# Fitting a Minibinder to a SnoaL-like Protein

Our target is a SnoaL-like domain-containing protein from Actinomycetes: MTAATREVFERYHACWEARDPDRIAELHTADSVFHLHSGQAPVRGRAAVREAAAGMFALVPDLAFTFVSLRTGEDFWVVQWKLTGTSVSGAAVDVDLADFVVVENGAVKEKHSYVDGMAMQAALASPEAAGAETH

We start from this 81-residue minibinder: SEEAAAYGILLQAYEQYLQSLRRQAARRLSPEQRRRADEKREEELRRGREYLRENRDKVSLAEVRRRFYEFTEEYVEFLNQ

Backbone model:
Amino acid sequence: MTAATREVFERYHACWEARDPDRIAELHTADSVFHLHSGQAPVRGRAAVREAAAGMFALVPDLAFTFVSLRTGEDFWVVQWKLTGTSVSGAAVDVDLADFVVVENGAVKEKHSYVDGMAMQAALASPEAAGAETH
Amino acid sequence: SEEAAAYGILLQAYEQYLQSLRRQAARRLSPEQRRRADEKREEELRRGREYLRENRDKVSLAEVRRRFYEFTEEYVEFLNQ
């Protein structure tokens, strides 16, 4: 059970490392929910998941995940990352990310991402504000 | 346990999210409304901690997350009054 969940996690994250929105969406259920908890509404369905992932890669083309921790259960995982990159505006991205993911039949049913929305906005401000990246 | 650590991470994310919502609302709130929003946030944090303490051995992590989301929605409604 936990080993199966870890296998789903590894396949799913490999798609994010490959920056492949189509493959990411294929690993979600048809009615999947993706919710970035930073004041935004959730999106529903594979098409919306694909668009959300594609948008993130478009904004931060070198988006990268540095592993911090993984906890797995029978039908969920909770993973912590450091999310880094440089936005298309030149601003540094350097924020903590936690994902809570619900798995159903080997696919992602729900993905709830928690990021410090104010830190993310500060990281994506003008190049003059890039001084915040030294924190 | 691995599951116990997961509940801790979820609680931390819930607390940080409530704080982020409060901070994002700040510009549209009067000083008095900010004080009430801080009091309400503390109330919702206590509800979350109490719920987790009483239920972590009785319900799934996904159910705890859904309940925390319900508490968060109540806070959002409060902030938008």

The site is largely a sheet, where target F76, V78 and Y114 offer a greasy surface bordered by R71, H112 and a loop carrying H37 and S38. Binder helices 1 and 3 lie against it. Every structure and effect you'll meet is computed, and none has been confirmed by experiment. Mutations are always in the binder, and each round builds on the running best.

## Along the sheet

We begin with E2D+A5Y+L61M. E2 and A5 rest on target R71, and L61 on target F76. After these mutations, the binder is predicted to hold on more loosely than the starting design. Y5 keeps target R71 and M61 adds target F100, but D2 only grazes target T72. Extra contacts evidently needn't mean a better fit.

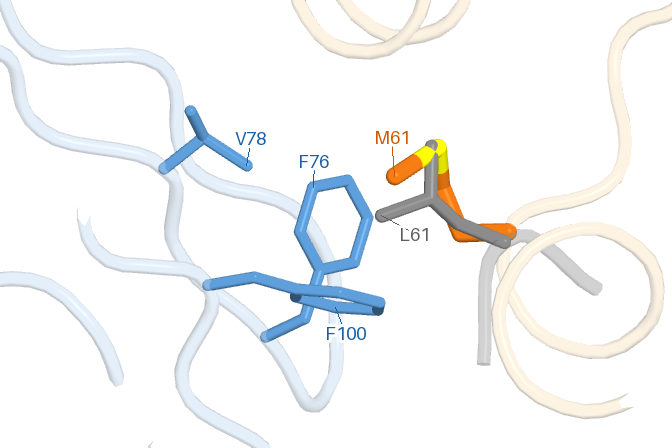
L61M beside target F76, V78 and F100, with the old side chain gray, the new one orange and target residues blue. Each close-up shows one of several predicted models, with close polar atoms joined by dashes; the text goes by what most predictions agree on, which may be fewer bonds.

Round 2 is E2Q+A6I+L61I, where E2 meets target R71, A6 target F76 and V78, and L61 target F76. The predicted outcome is a large loss. The binder has no reliable placement, so we can only suspect that isoleucine crowds the space alanine filled.

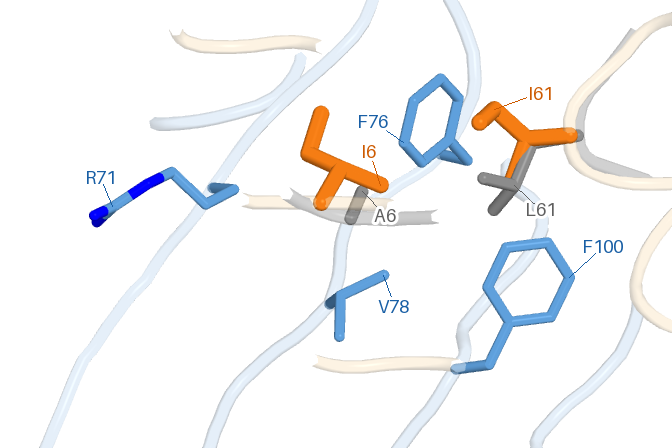
A6I+L61I near target F76, V78 and F100.

Next comes E2K+E3S+A13L. E2 lies against target R71, E3 brushes target F76, and A13 sits on target Y114. Computed binding goes down sharply, leaving no trustworthy arrangement. Lysine beside arginine, or extra bulk against tyrosine, could be responsible.

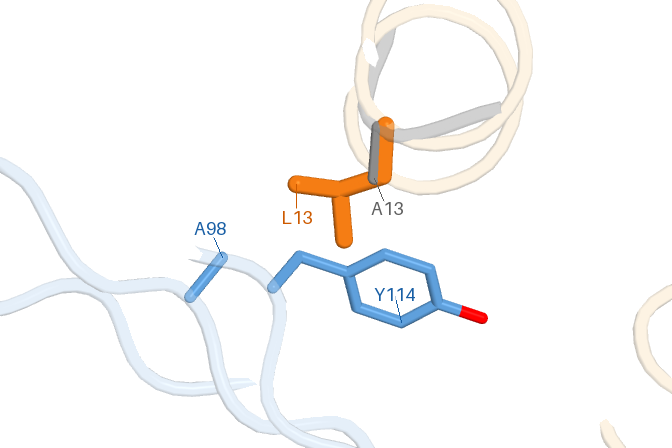
A13L overlaid on the earlier design's pose, with target A98 and Y114.

Now take E2F alone, replacing that glutamate beside target R71. We expect the target to be bound far worse than by the running best. The pose is uncertain, but an aromatic ring plausibly suits this charged edge less than an acid does.

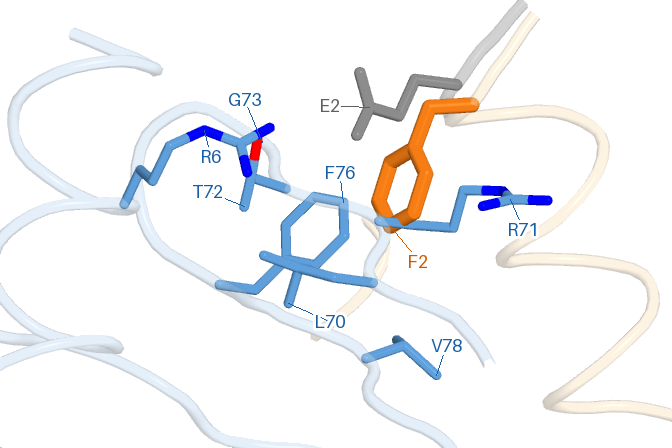
E2F overlaid on the earlier design's pose, near target R71, T72 and F76.

## The middle of helix 1 and its neighbors

Round 5 is Y17N, at a tyrosine that leans on target H37 and S38. Predicted affinity increases greatly, and this becomes the running best. N17 now lies against target Y114. Perhaps the smaller, polar side chain lets the helix settle beside the loop.

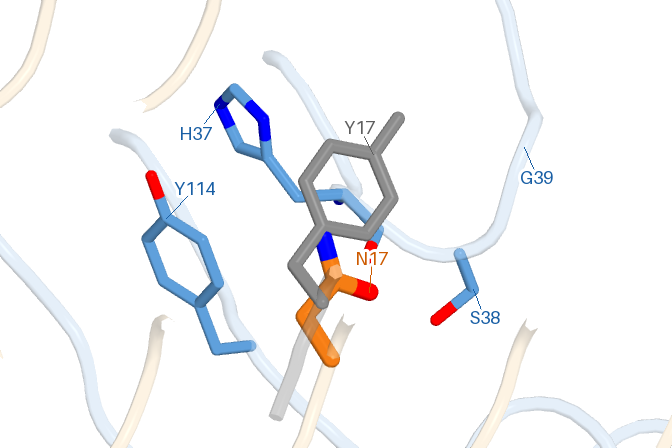
Y17N among target H37, S38, G39 and Y114.

Carrying N17, we try S20G+L61Y+Y69F. S20 hydrogen-bonds to target D116 and the G117 backbone, L61 touches target F76, and Y69 meets target H35 and H37. The modelled binder holds on much more loosely. It shifts, with Y61 on target F100 and V102, and F69 on target F100, H112 and Y114. Glycine gives up serine's hydrogen bonds, which may contribute.

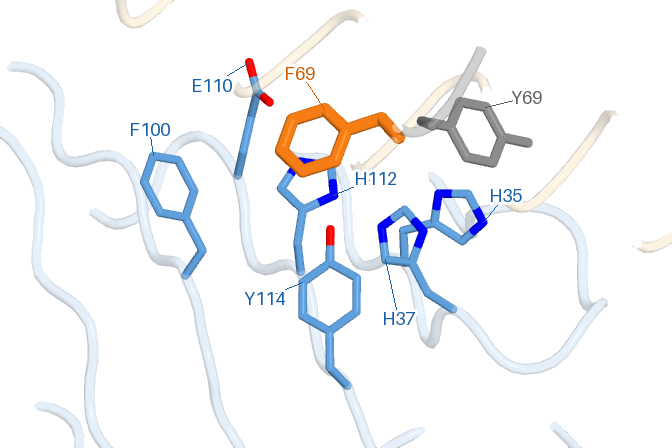
Y69F with target H35, H37, F100, H112 and Y114.

In N17S+Q24N+R65E, the original residues touch target Y114, M118 and H112, respectively. Against the running best, the prediction is a heavy loss. Without a dependable structure or single mutations, we can't separate the two shortenings from the charge reversal.

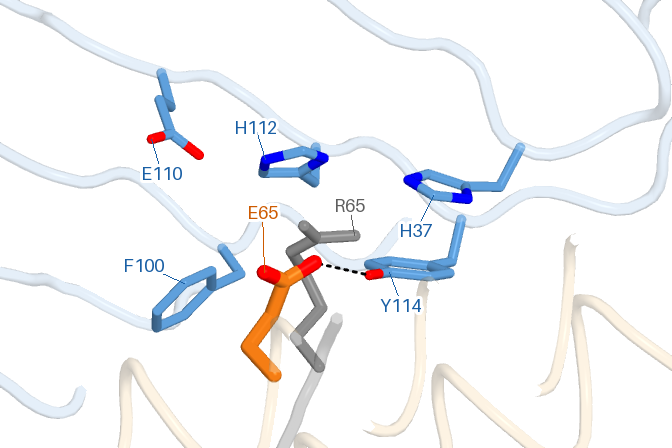
R65E near target E110, H112 and Y114.

What about A6V+L10V+L61I? A6 contacts target F76 and V78, L10 target F100, and L61 target F76. Predicted binding falls steeply, and no clear pose emerges. All three replacements branch close to the backbone, which may be awkward in these helices.

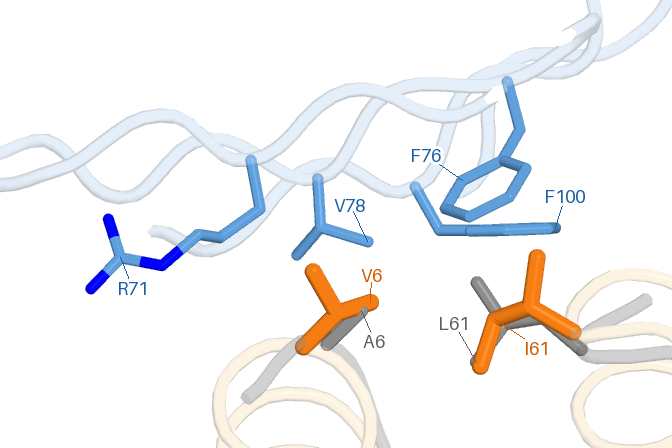
A6V+L61I beside target F76, V78 and F100.

Round 9, R23Q, changes an arginine that forms a salt bridge with target D116. The target is expected to be bound far worse. Q23 only skims target M118, and the binder shifts, taking I9 and A13 off target F100. The charge pair probably helps position helix 1 in this design.

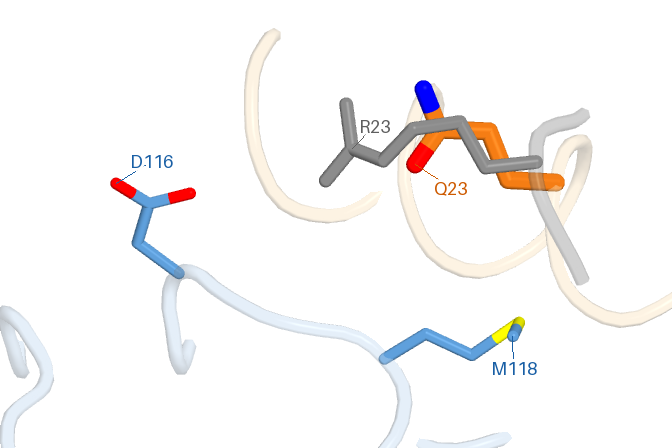
R23Q with target D116 and M118.

Then we have N17Y+R23Q+Q24F, at residues meeting target Y114, D116 and M118, respectively. Computed affinity is greatly decreased, with no credible placement. That fits what the single mutations tell us about positions 17 and 23, and leaves F24 unjudged.

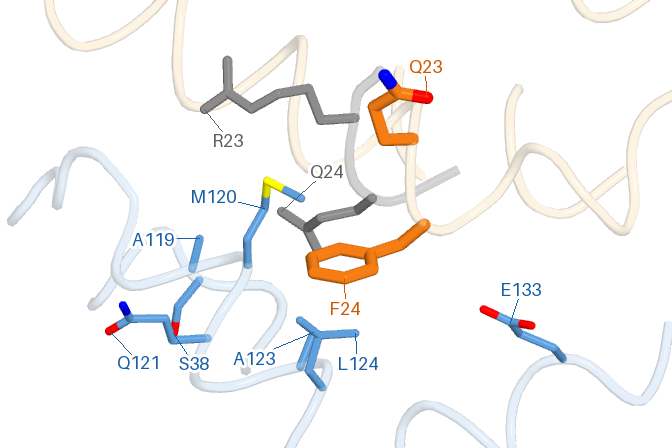
Q24F+R23Q near target S38, M120, Q121 and L124.

## Helix 3 and its partners on helix 1

Round 11 is V76E, at a binder valine with no lasting target contact. The binder is predicted to hold on far more loosely. E76 finds no steady partner either, yet the pose moves and I9 and A13 leave target F100. Local contacts don't explain this one.

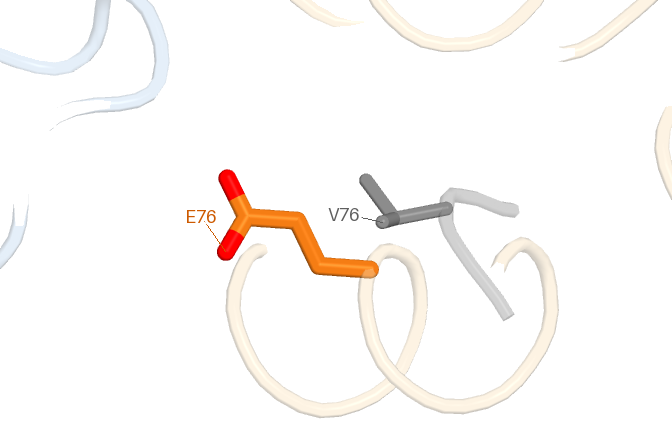
V76E, with no target residue close enough to draw.

Consider L10Q+R23N+R65H. L10 covers target F100, R23 pairs with target D116, and R65 rests on target H112. The computed outcome is a major loss, and the pose is unresolved. Giving up a greasy contact and a charge pair together is a plausible cause.

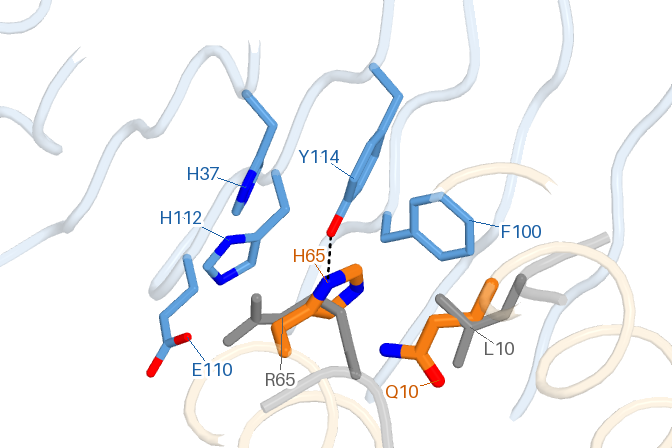
R65H+L10Q around target F100, H112 and Y114.

With N17T+S20K+Q24N, we alter the partners of target Y114, of D116 and G117, and of M118. Modelled binding drops a long way. There is no firm structure to inspect, though lysine would probably struggle to reproduce serine's short hydrogen bonds.

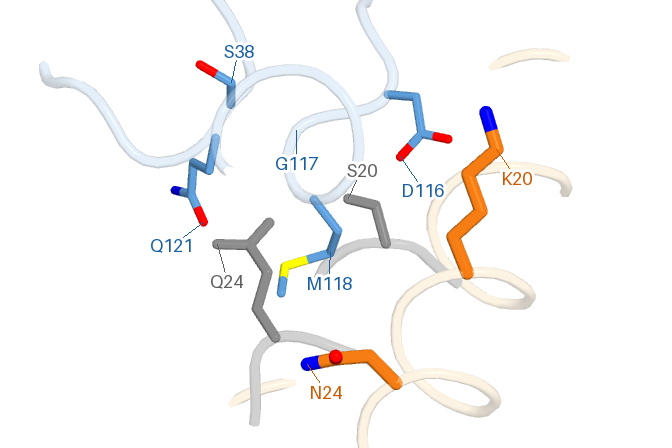
S20K+Q24N near target D116, G117 and M118.

Round 14 makes just L61A, at the leucine against target F76. The prediction has the target bound much worse. A61 still touches that ring, but I9 and A13 lose target F100. This suggests that bulk on helix 3 supports the seating of helix 1.

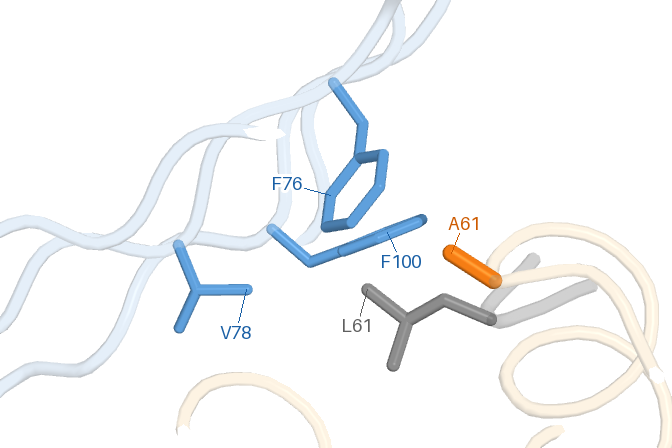
L61A with target F76, V78 and F100.

Next is E2D+Q24P+R65S. E2 touches target R71 and hydrogen-bonds to the target T72 backbone, while Q24 meets target M118 and R65 target H112. Predicted affinity decreases steeply. D2 keeps both interactions, and S65 touches target F100 and hydrogen-bonds to target Y114. However, P24 loses its contact, and binder positions 9, 10 and 13 leave target F100. Proline may be distorting helix 1.

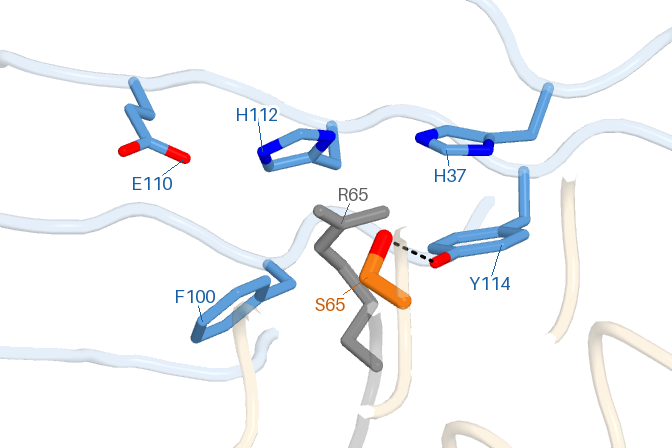
R65S beside target F100, H112 and Y114.

Round 16 combines R65L+Y69V+V76E. R65 lies on target H112, Y69 on target H35 and H37, and V76 has no regular partner. The predicted result is a tighter hold, so all three go forward. L65 spans target F100 and H112, and A62 picks up target V102. V69 only brushes the target histidines, and E76 grazes target G39. Leucine against aromatic rings is an attractive explanation, though we haven't isolated it. Notice that V76E, so costly alone, is accommodated in this company.

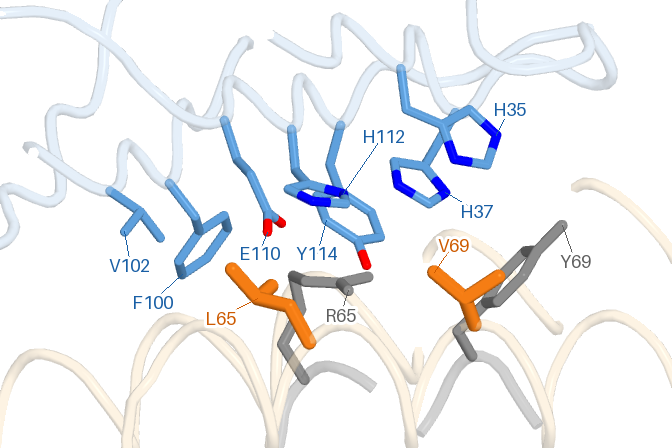
R65L+Y69V with target H35, H37, F100 and H112.

## The aromatic patch and its polar rim

From there we try A5I+L61I+R66L. A5 touches target R71, L61 touches target F76, and R66 has no consistent contact. The computed outcome is a wash, and the running best stays. I5 and I61 keep the same partners, and L66 finds none. So isoleucine at 61 seems tolerable here, and we shouldn't assume it caused the losses in rounds 2 and 8.

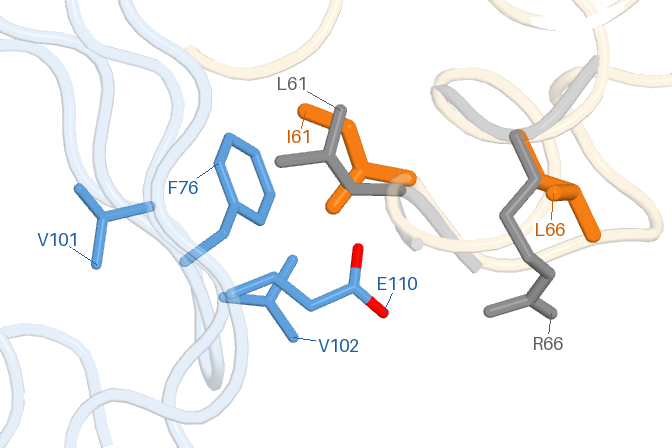
L61I+R66L near target F76, V102 and E110.

Round 18 is E3K+L61F+T72E. E3 and L61 both contact target F76, while binder T72 has no stable partner. Predicted binding goes up, and we keep all three. K3 stays on target F76, F61 spreads across target F76, V78, F100 and V102, and E72 hydrogen-bonds to target H37. E2 also gains a salt bridge to target R71. The broad ring probably fills the hydrophobic patch better, but the polar contacts may share the credit.

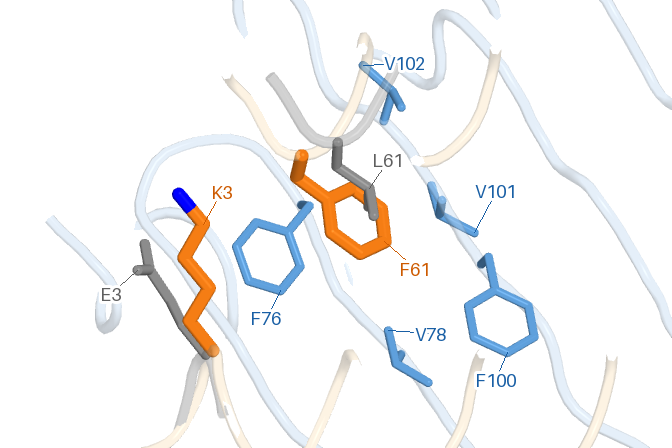
L61F+E3K among target F76, V78, F100 and V102.

Now E2D shortens the glutamate that pairs with target R71 and hydrogen-bonds to the target T72 backbone. We expect the target to be bound about as well as by the running best, which stays. D2 preserves both interactions, and Q24 adds a hydrogen bond to target Q121. Either acid appears to serve here.

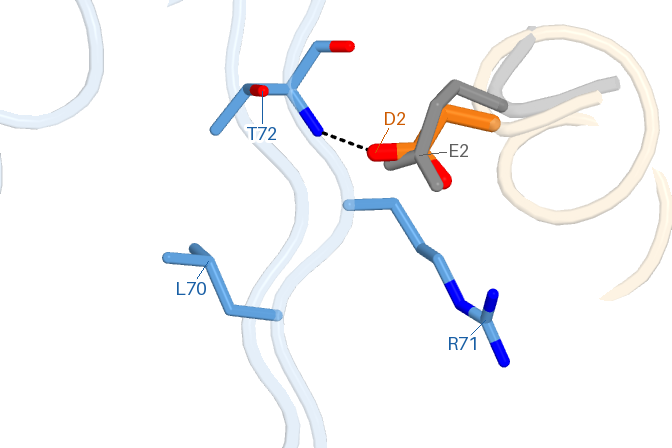
E2D beside target L70, R71 and T72.

## The whole interface

Our best design comes from round 18 and carries E3K+Y17N+L61F+R65L+Y69V+T72E+V76E. It is predicted to bind far better than the start, and its sequence is: SEKAAAYGILLQAYEQNLQSLRRQAARRLSPEQRRRADEKREEELRRGREYLRENRDKVSFAEVLRRFVEFEEEYEEFLNQ

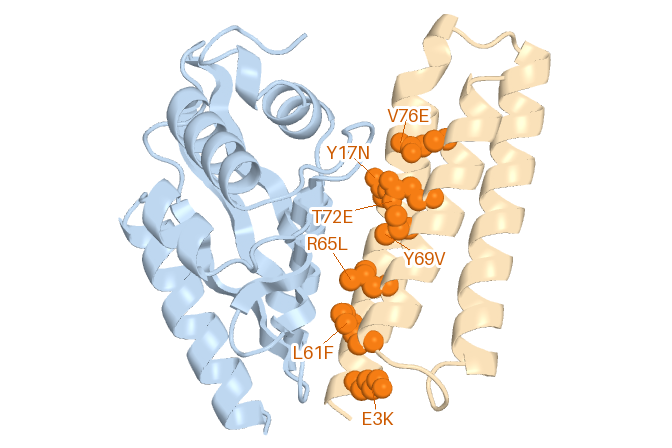
The final complex, with the target pale blue, the binder pale orange and side chains that differ from the start as orange spheres.

So what does this target want? At the center, the predictions favor hydrophobic cover over target F76, V78, F100, V102 and Y114. Helix 1 supplies small A6 and A13 alongside larger I9 and L10, and helix 3 supplies F61, A62 and L65. Several heavy predicted losses coincide with helix 1 leaving target F100.

Around the rim, they favor matched polar groups: an acid at binder position 2 for target R71, glutamate at 72 for target H37, and asparagine at 17, which ends up hydrogen-bonded to target S38. Of the mutations we keep, only Y17N shows its benefit alone. Binder R23 and Q24, both finally resting on target M118, look worth retaining.

The predictions argue against phenylalanine at 2, tyrosine at 17, glutamine at 23 and alanine at 61. More tentatively, because these mutations come in combinations, they also discourage enlarging 6 or 13, replacing L10 or S20, and putting proline at 24.